# Editing a nanobody against a plant O-methyltransferase dimerisation domain-containing protein

Target, a rosid O-methyltransferase dimerisation domain-containing protein: MSSTDEEDKQAQQYAMQLVSSSVLPMALKAATVLGVLEIIHRAGSGALISPSQIASQLPNLTNPNAPLILDRILRLLASHSILTCSLVTDHGNVVRLYGLAPVAKYFIRNNDGASLSPMLEFSHDKAITDMW

Starting nanobody, numbered sequentially rather than by an antibody scheme: QVQLVESGGGLAKPGGSLRLSCVATGTEVYGHIAGWYRQAPGKDRELVAEISSYDGPKYADSVKGRFTISRDDAKNAVYLQMSDLKSEDTAVYYCNIRQKIILDGKVKEYDYWGQGTRVTVSS

Co-folded model of the target and the binder:
Amino acid sequence: MSSTDEEDKQAQQYAMQLVSSSVLPMALKAATVLGVLEIIHRAGSGALISPSQIASQLPNLTNPNAPLILDRILRLLASHSILTCSLVTDHGNVVRLYGLAPVAKYFIRNNDGASLSPMLEFSHDKAITDMW
Amino acid sequence: QVQLVESGGGLAKPGGSLRLSCVATGTEVYGHIAGWYRQAPGKDRELVAEISSYDGPKYADSVKGRFTISRDDAKNAVYLQMSDLKSEDTAVYYCNIRQKIILDGKVKEYDYWGQGTRVTVSS
Repeated sequence: MSSTDEEDKQAQQYAMQLVSSSVLPMALKAATVLGVLEIIHRAGSGALISPSQIASQLPNLTNPNAPLILDRILRLLASHSILTCSLVTDHGNVVRLYGLAPVAKYFIRNNDGASLSPMLEFSHDKAITDMW
Repeated sequence: QVQLVESGGGLAKPGGSLRLSCVATGTEVYGHIAGWYRQAPGKDRELVAEISSYDGPKYADSVKGRFTISRDDAKNAVYLQMSDLKSEDTAVYYCNIRQKIILDGKVKEYDYWGQGTRVTVSS
């Protein structure tokens, strides 16, 4: 193993960090704009809901792959403890179900009025601008 | 195949403390509503405390300030720390996990219960 191999590995790791650094805020922005967190919240305390059921409540949704695309967003949010993720077996298939984690309340515009969604949109735009 | 096994009950004096534990198998506590209920002789089962990932803990008025519900997702367990025990707290305590699943336009609700653990508070 040469030092060049280790340098390439470090550069690859750094490149992956750069790609990943904006993915979570963008996924959270997408969920916030689409109203996904509100849909889960309206399902009630402790409710776990499937991506296809969430997708069915989204306005202007015509893409037949929307539940699959949504599931990818939801899985990312769950991996960062913004959502919870539970697995159930339905008709022999494993289905992912999602609920809210405590931090999600700060991105919901319901009831109390206060939300971090505007700050997230502003911070995201500034971070992108600062990179270029 | 869900099983909830309670432990930690027993005899206590007024003003004393007990800690109830509930270990779940066949399901995760994480993501669901976990709670403790109790049933005194001749009375209906009543909610004592519950906790979920989003809403945090909620308590019956009769135990607020004296009992604390918590969970340990790594041990898949739910706890009830009971302090300042009173004779009115004498009951069988049951662990509960409630699942509300919304799938294919259907709402499916499941309740899982443990066998109960006896708490007796006597002078």

All structures and binding outcomes here were predicted by computation, and none was measured.

## Round 1

Ile101Arg and Leu103Ile altered the binder's CDR3, where Ile101 had packed against target Leu97 and Leu103 against target Asp90. Predicted binding surpassed that of the starting design, and both edits were kept.

Arg101 reached target Val88 as well as Leu97, while Ile103 added Ser50 and Leu97. Binder Asp104 traded an unfavourable approach to target Asp90 for hydrogen bonds with Ser52 and Gln53. Broader packing and less repulsion probably both helped.

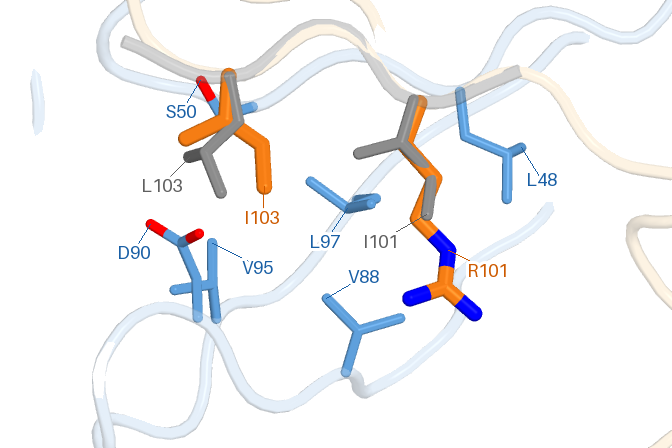
Ile101Arg and Leu103Ile near target Val88, Asp90 and Leu97, with old side chains gray, new ones orange and target residues blue. Here and below, any dashes link polar atoms that lie close in one sampled model; the text counts only contacts that most of the models share.

## Round 2

Ser53Leu changed a CDR2 residue that grazed target Thr84 and Leu100 to Pro102, and Gly105Leu one whose backbone hydrogen-bonded to target Gln53. The result was a far worse predicted binder.

No reliable pose emerged, leaving the cause unclear.

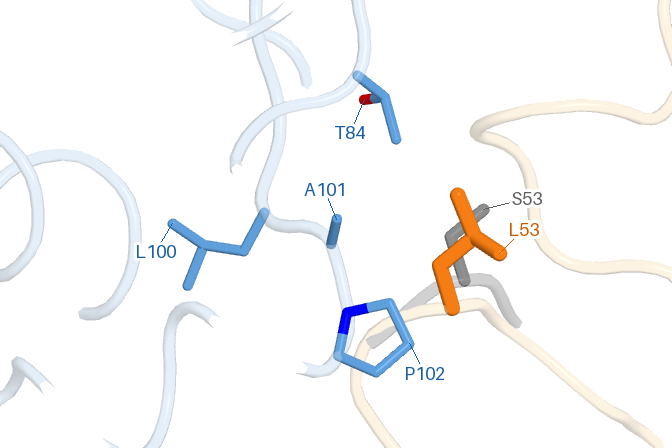
Ser53Leu, overlaid on the earlier pose, near target Thr84 and Ala101.

## Round 3

Gly31Ala changed a CDR1 residue that brushed target Leu48, and Gly105Ser revisited the backbone partner of target Gln53. With these edits, the modelled binder gripped better and became the current lead.

Ala31 lightly touched target Leu48 and Ser86, and Ser105 kept the backbone bond. Binder Lys100 gained a backbone bond to target Gly46, and binder Tyr54 reached Ile108. Replacing flexible glycines may have steadied the loops.

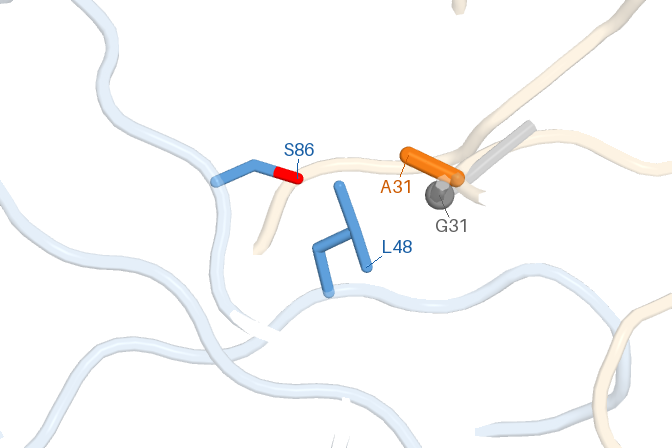
Gly31Ala beside target Leu48 and Ser86.

## Round 4

Arg98Tyr, Ser105Gly and Lys106Arg all lay in CDR3. Arg98 had no stable contact, Ser105 bonded to target Gln53, and Lys106 skimmed target His91. Predicted affinity rose, and all three edits were carried forward.

Arg106 formed a salt bridge with target Asp90 and a hydrogen bond with His91, partners well suited to its broad, charged tip. This was the likeliest benefit, since Tyr98 only grazed target Ser45 and Gly105 kept the existing bond.

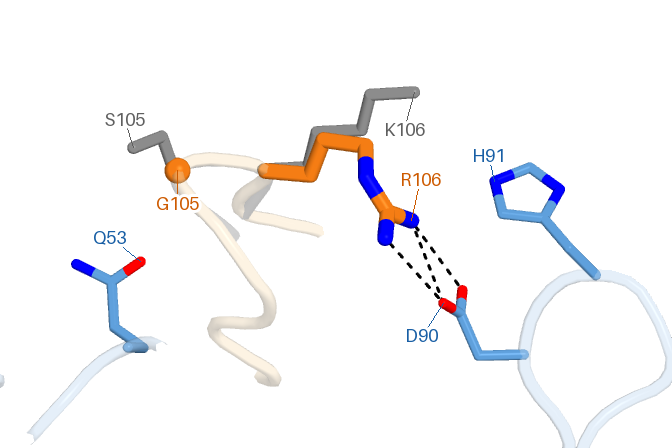
Lys106Arg and Ser105Gly near target Gln53, Asp90 and His91.

## Round 5

Arg101Tyr and Ile103Leu replaced the binder residues covering target Val88 and Leu97, and Ser50, Asp90 and Leu97, respectively. Compared with the current lead, the variant showed a loss of predicted affinity.

Tyr101 kept both contacts and added target Leu48, but Leu103 retained only Asp90, and binder Asp104 lost its bonds to Ser52 and Gln53. Isoleucine's branching may position this loop better.

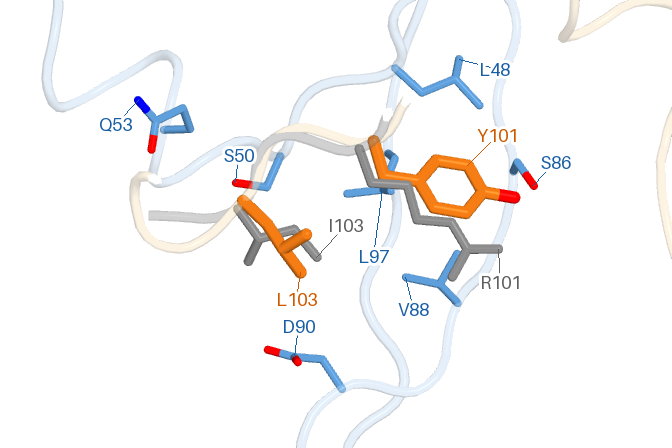
Arg101Tyr and Ile103Leu near target Leu48, Val88, Asp90 and Leu97.

## Round 6

Asp55Glu lengthened a CDR2 residue that brushed target Ser45, and Arg101Ile shortened the one spanning target Val88 and Leu97. Modelling placed the variant far below the current lead.

Glu55 added nothing, Ile101 missed Val88, and binder Lys100 lost its bond to target Gly46. Reach at position 101 seemed to matter.

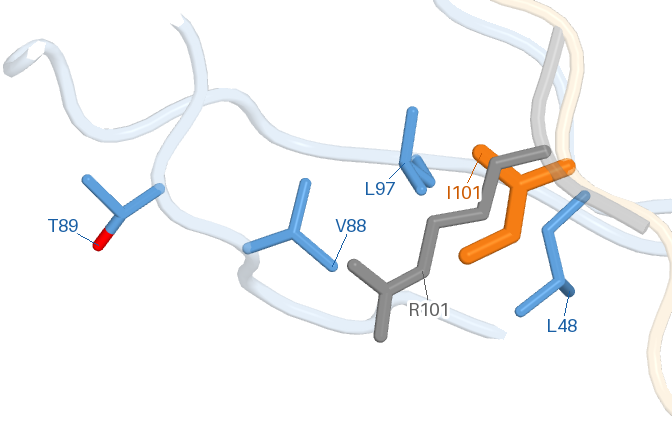
Arg101Ile near target Val88 and Leu97.

## Round 7

Ser53Val altered the binder's light contact around target Ala101, and Asp104Thr a residue hydrogen-bonded to target Ser52 and Gln53. Predicted binding trailed that of the current lead by a wide margin.

Val53 packed against target Thr84 and Ala101, and Thr104 still bonded to Ser52 and Gln53. Binder Tyr54 lost target Ala104, but that hardly explained so large a drop.

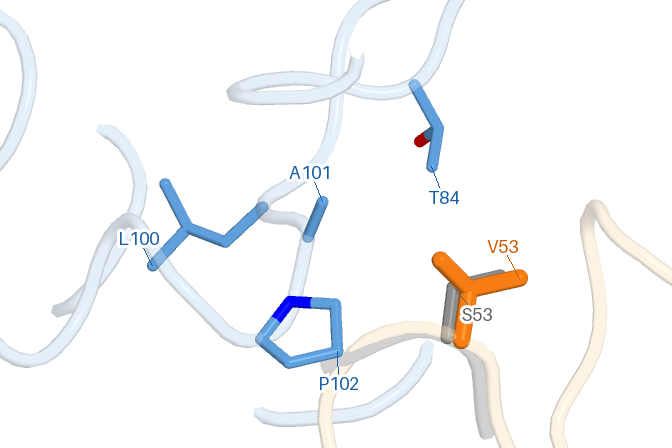
Ser53Val near target Thr84 and Ala101.

## Round 8

Tyr98Arg replaced a residue grazing target Ser45, and Arg101Gly removed the side chain lying across target Val88 and Leu97. This made a much worse predicted binder.

Arg98 found no stable partner, and Gly101 only skimmed target Leu48 and Leu97. Binder Tyr110 took up Val88, apparently without making up for the lost packing.

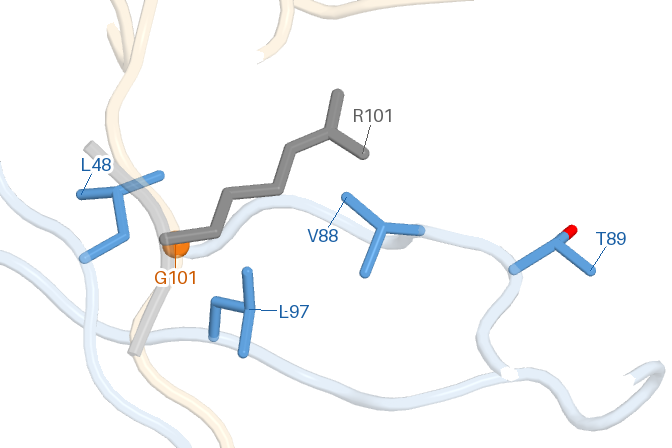
Arg101Gly near target Leu48, Val88 and Leu97.

## Round 9

Tyr30Arg, Ile33Glu and Arg101Ser came together. Binder Tyr30 had hydrogen-bonded to the backbone of target Cys85, Ile33 had rested on Ser45 and Gly46, and Arg101 on Val88 and Leu97. With these edits, the modelled grip was far worse.

Glu33 kept its packing and gained a bond to target Ser45, but Arg30 had no lasting contact and Ser101 made only glancing ones. A short residue at 101 was again a plausible cost.

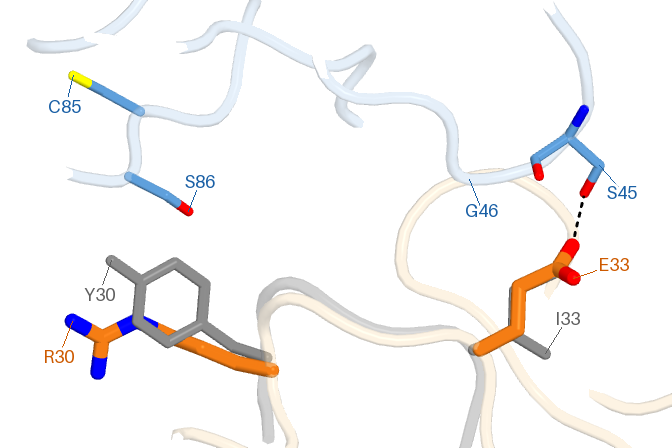
Ile33Glu and Tyr30Arg near target Ser45, Gly46 and Cys85.

## Round 10

Asp55Ser, Ile102Gln and Ile103Ser were next. Binder Asp55 had grazed target Ser45. Ile102 had paired its backbone with target Leu48 and Ser50 while packing against Ile49 and Gln53, and Ile103 had covered Ser50, Asp90 and Leu97. Predicted affinity fell steeply.

The binder adopted another pose, with Gln102 bonded to target Gly46, Ser55 bonded to Asp90, and Ser103 unengaged. The two nonpolar side chains had probably held the strand pairing in register.

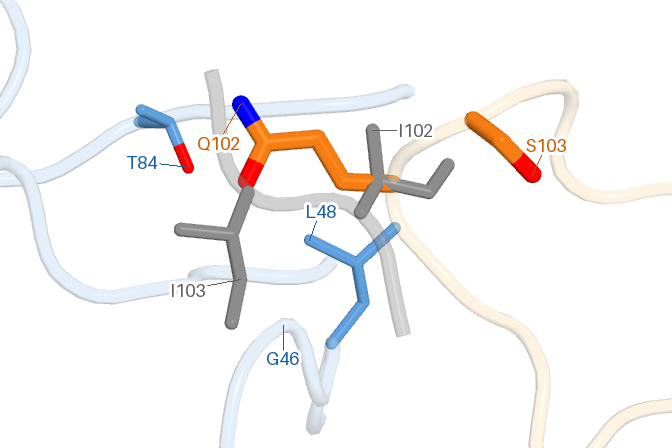
Ile102Gln and Ile103Ser near target Gly46 and Leu48, with the old binder overlaid on the new pose.

## Round 11

Tyr54Trp enlarged a CDR2 ring nestled among target His41, Leu100, Ala104 and Lys105. Alongside it, Ile103Arg changed the packing around target Leu97, and Arg106Gln the partner of Asp90 and His91. Against the current lead, the variant showed a large loss of predicted affinity.

No dependable pose was found. Crowding, lost packing or the missing positive charge at 106 could each have contributed.

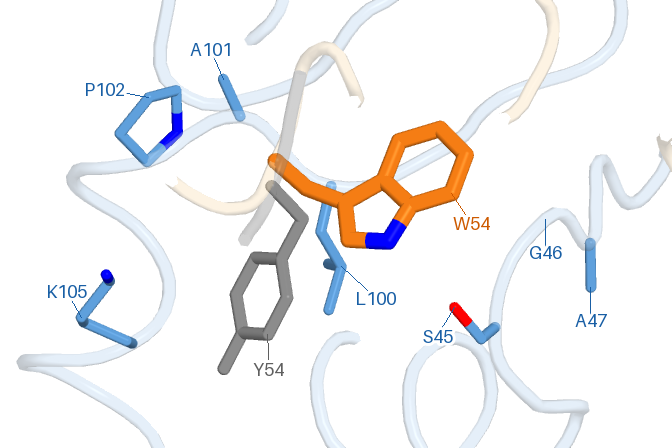
Tyr54Trp, overlaid on the earlier pose, near target Leu100 and Lys105.

## Round 12

Ile33Val trimmed the residue on target Ser45 and Gly46, while Ile102Asn and Ile103Pro replaced the isoleucines lying along target Leu48 to Ser50. Modelling put the variant far below the current lead.

The pose was again uncertain. Asparagine and proline both favour strands less than isoleucine does, so they may have disrupted the backbone pairing.

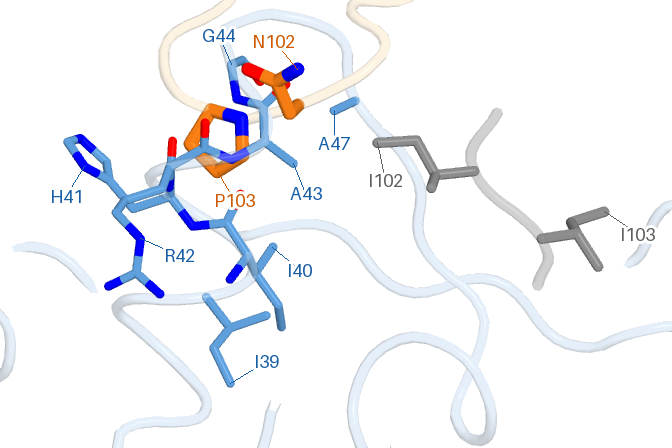
Ile102Asn and Ile103Pro, overlaid on the earlier pose, near target Ala43 and Ala47.

## Round 13

Ser53Lys, Tyr54Leu and Tyr98Pro changed, respectively, a light contact around target Ala101, the ring among His41, Leu100, Ala104 and Lys105, and a light contact with Ser45. Predicted binding lagged far behind that of the current lead.

Lys53 packed against target Thr84 and Pro102, but Leu54 held only Leu100 and Pro98 had no stable partner. Leucine probably could not fill the space the ring had occupied.

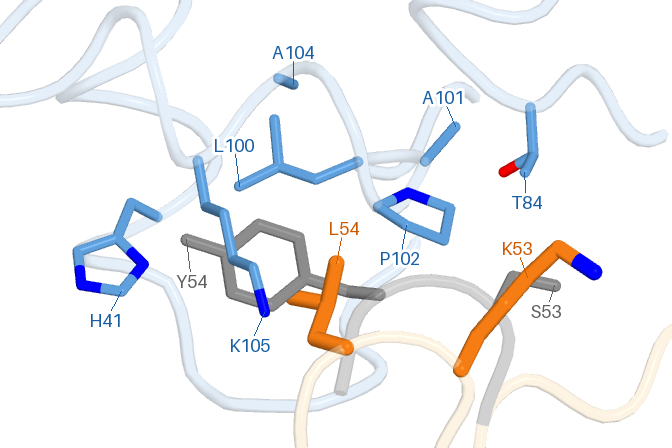
Tyr54Leu and Ser53Lys near target His41, Thr84, Leu100 and Lys105.

## Round 14

Ile102Val shrank the side chain against target Ile49 and Gln53, and Ile103Phe enlarged the one against Ser50, Asp90 and Leu97. The outcome was a much poorer predicted binder.

Val102 kept its partners, whereas Phe103 lost target Ser50. Binder Asp104 lost its Gln53 bond and sat near the like-charged target Asp90, and binder Arg106 lost its His91 bond. The ring may have displaced the loop tip.

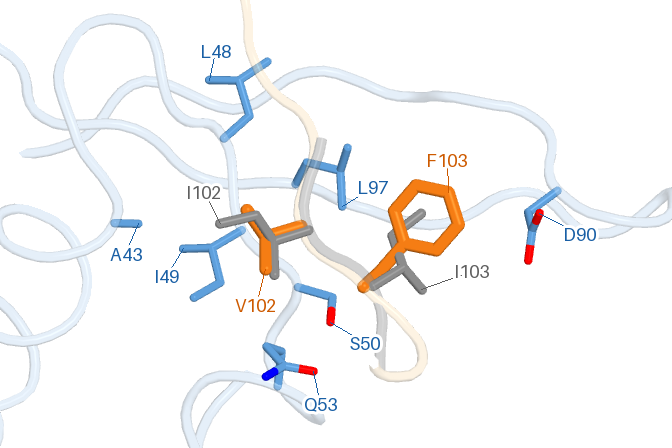
Ile102Val and Ile103Phe near target Ile49, Ser50, Asp90 and Leu97.

## Round 15

Ala31Leu and Ser53Tyr enlarged two binder residues that made only glancing contacts, Ala31 with target Leu48 and Ser86, and Ser53 with Thr84 and Leu100 to Pro102. With these edits, the modelled binder gripped better and became the current lead.

Leu31 packed against target Thr84, and Tyr53 against Thr84, Ala101 and Pro102. Binder Tyr54 gained a backbone bond to target Lys105, although Tyr30 lost its Cys85 bond. A flat ring may suit this patch better than leucine, valine or lysine, but none was tested alone.

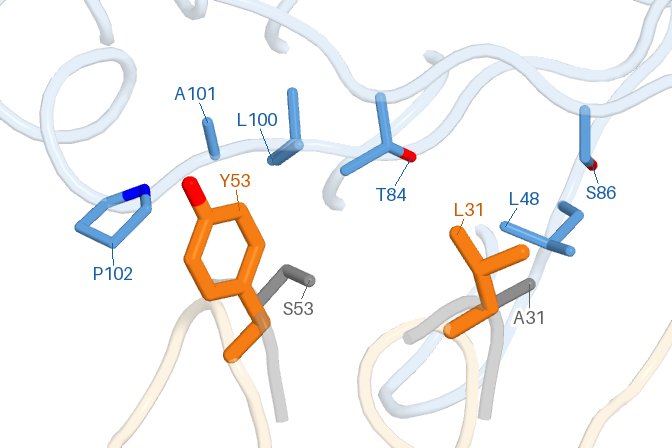
Ser53Tyr and Ala31Leu near target Thr84, Ala101 and Pro102.

## Round 16

Ile33Leu, Lys100His and Ile103Arg were combined. Binder Ile33 had rested on target Ser45 and Gly46, and Ile103 on Ser50, Asp90 and Leu97. Lys100 had bonded to the backbone of target Ala43, Gly46 and Leu48 and packed against Ala47. Predicted affinity fell sharply.

No credible pose emerged. Histidine may lack lysine's reach, though Ile103Arg had also featured in an earlier variant without a reliable pose.

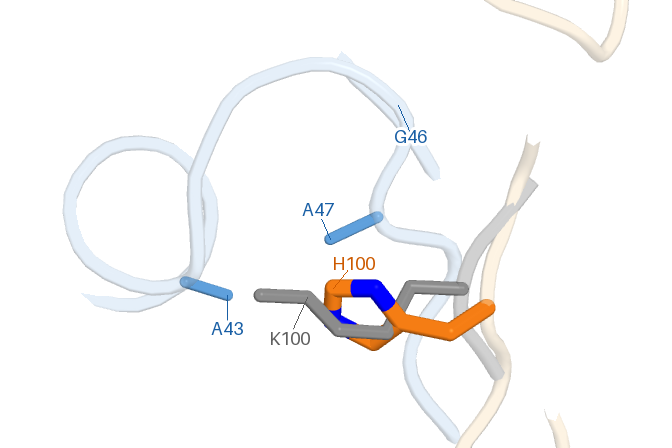
Lys100His, overlaid on the earlier pose, near target Ala43, Gly46 and Ala47.

## What the predictions favour

The best design came from round 15, with a confidently modelled interface and far better predicted binding than the start. It carried Gly31Leu, Ser53Tyr, Arg98Tyr, Ile101Arg, Leu103Ile and Lys106Arg.

Final nanobody: QVQLVESGGGLAKPGGSLRLSCVATGTEVYLHIAGWYRQAPGKDRELVAEISYYDGPKYADSVKGRFTISRDDAKNAVYLQMSDLKSEDTAVYYCNIYQKRIIDGRVKEYDYWGQGTRVTVSS

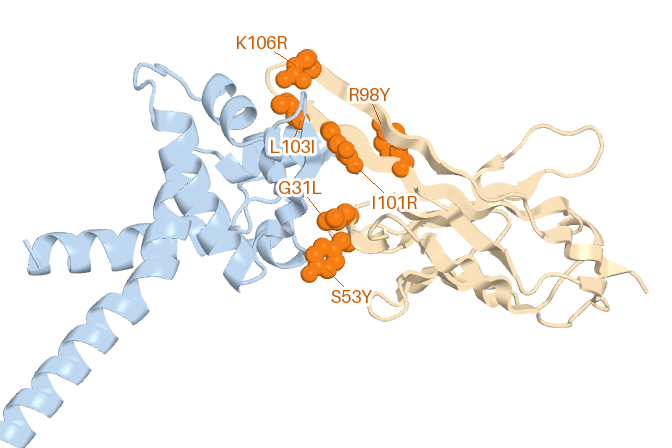
The final complex, with the target pale blue, the binder pale orange and side chains that differ from the start as orange spheres.

The predictions favoured a CDR3 whose backbone paired with target Gly46, Leu48 and Ser50 through binder Lys100 and Ile102. Around that core, they favoured long Arg101 across target Val88 and Leu97, branched Ile103 against Ser50 and Leu97, Asp104 bonded to Ser52 and Gln53, and positive Arg106 at Asp90 and His91. On the second patch, they favoured binder Tyr54 among target His41, Leu100, Ala104 and Lys105, with Tyr53 and Leu31 adding bulk around Thr84.

Since edits always came in groups, the cautions remain inferences. The predictions argued against shorter side chains at binder position 101, polar residues at 102, any tested replacement for Ile103 or Tyr54, and a negative charge pressed against target Asp90.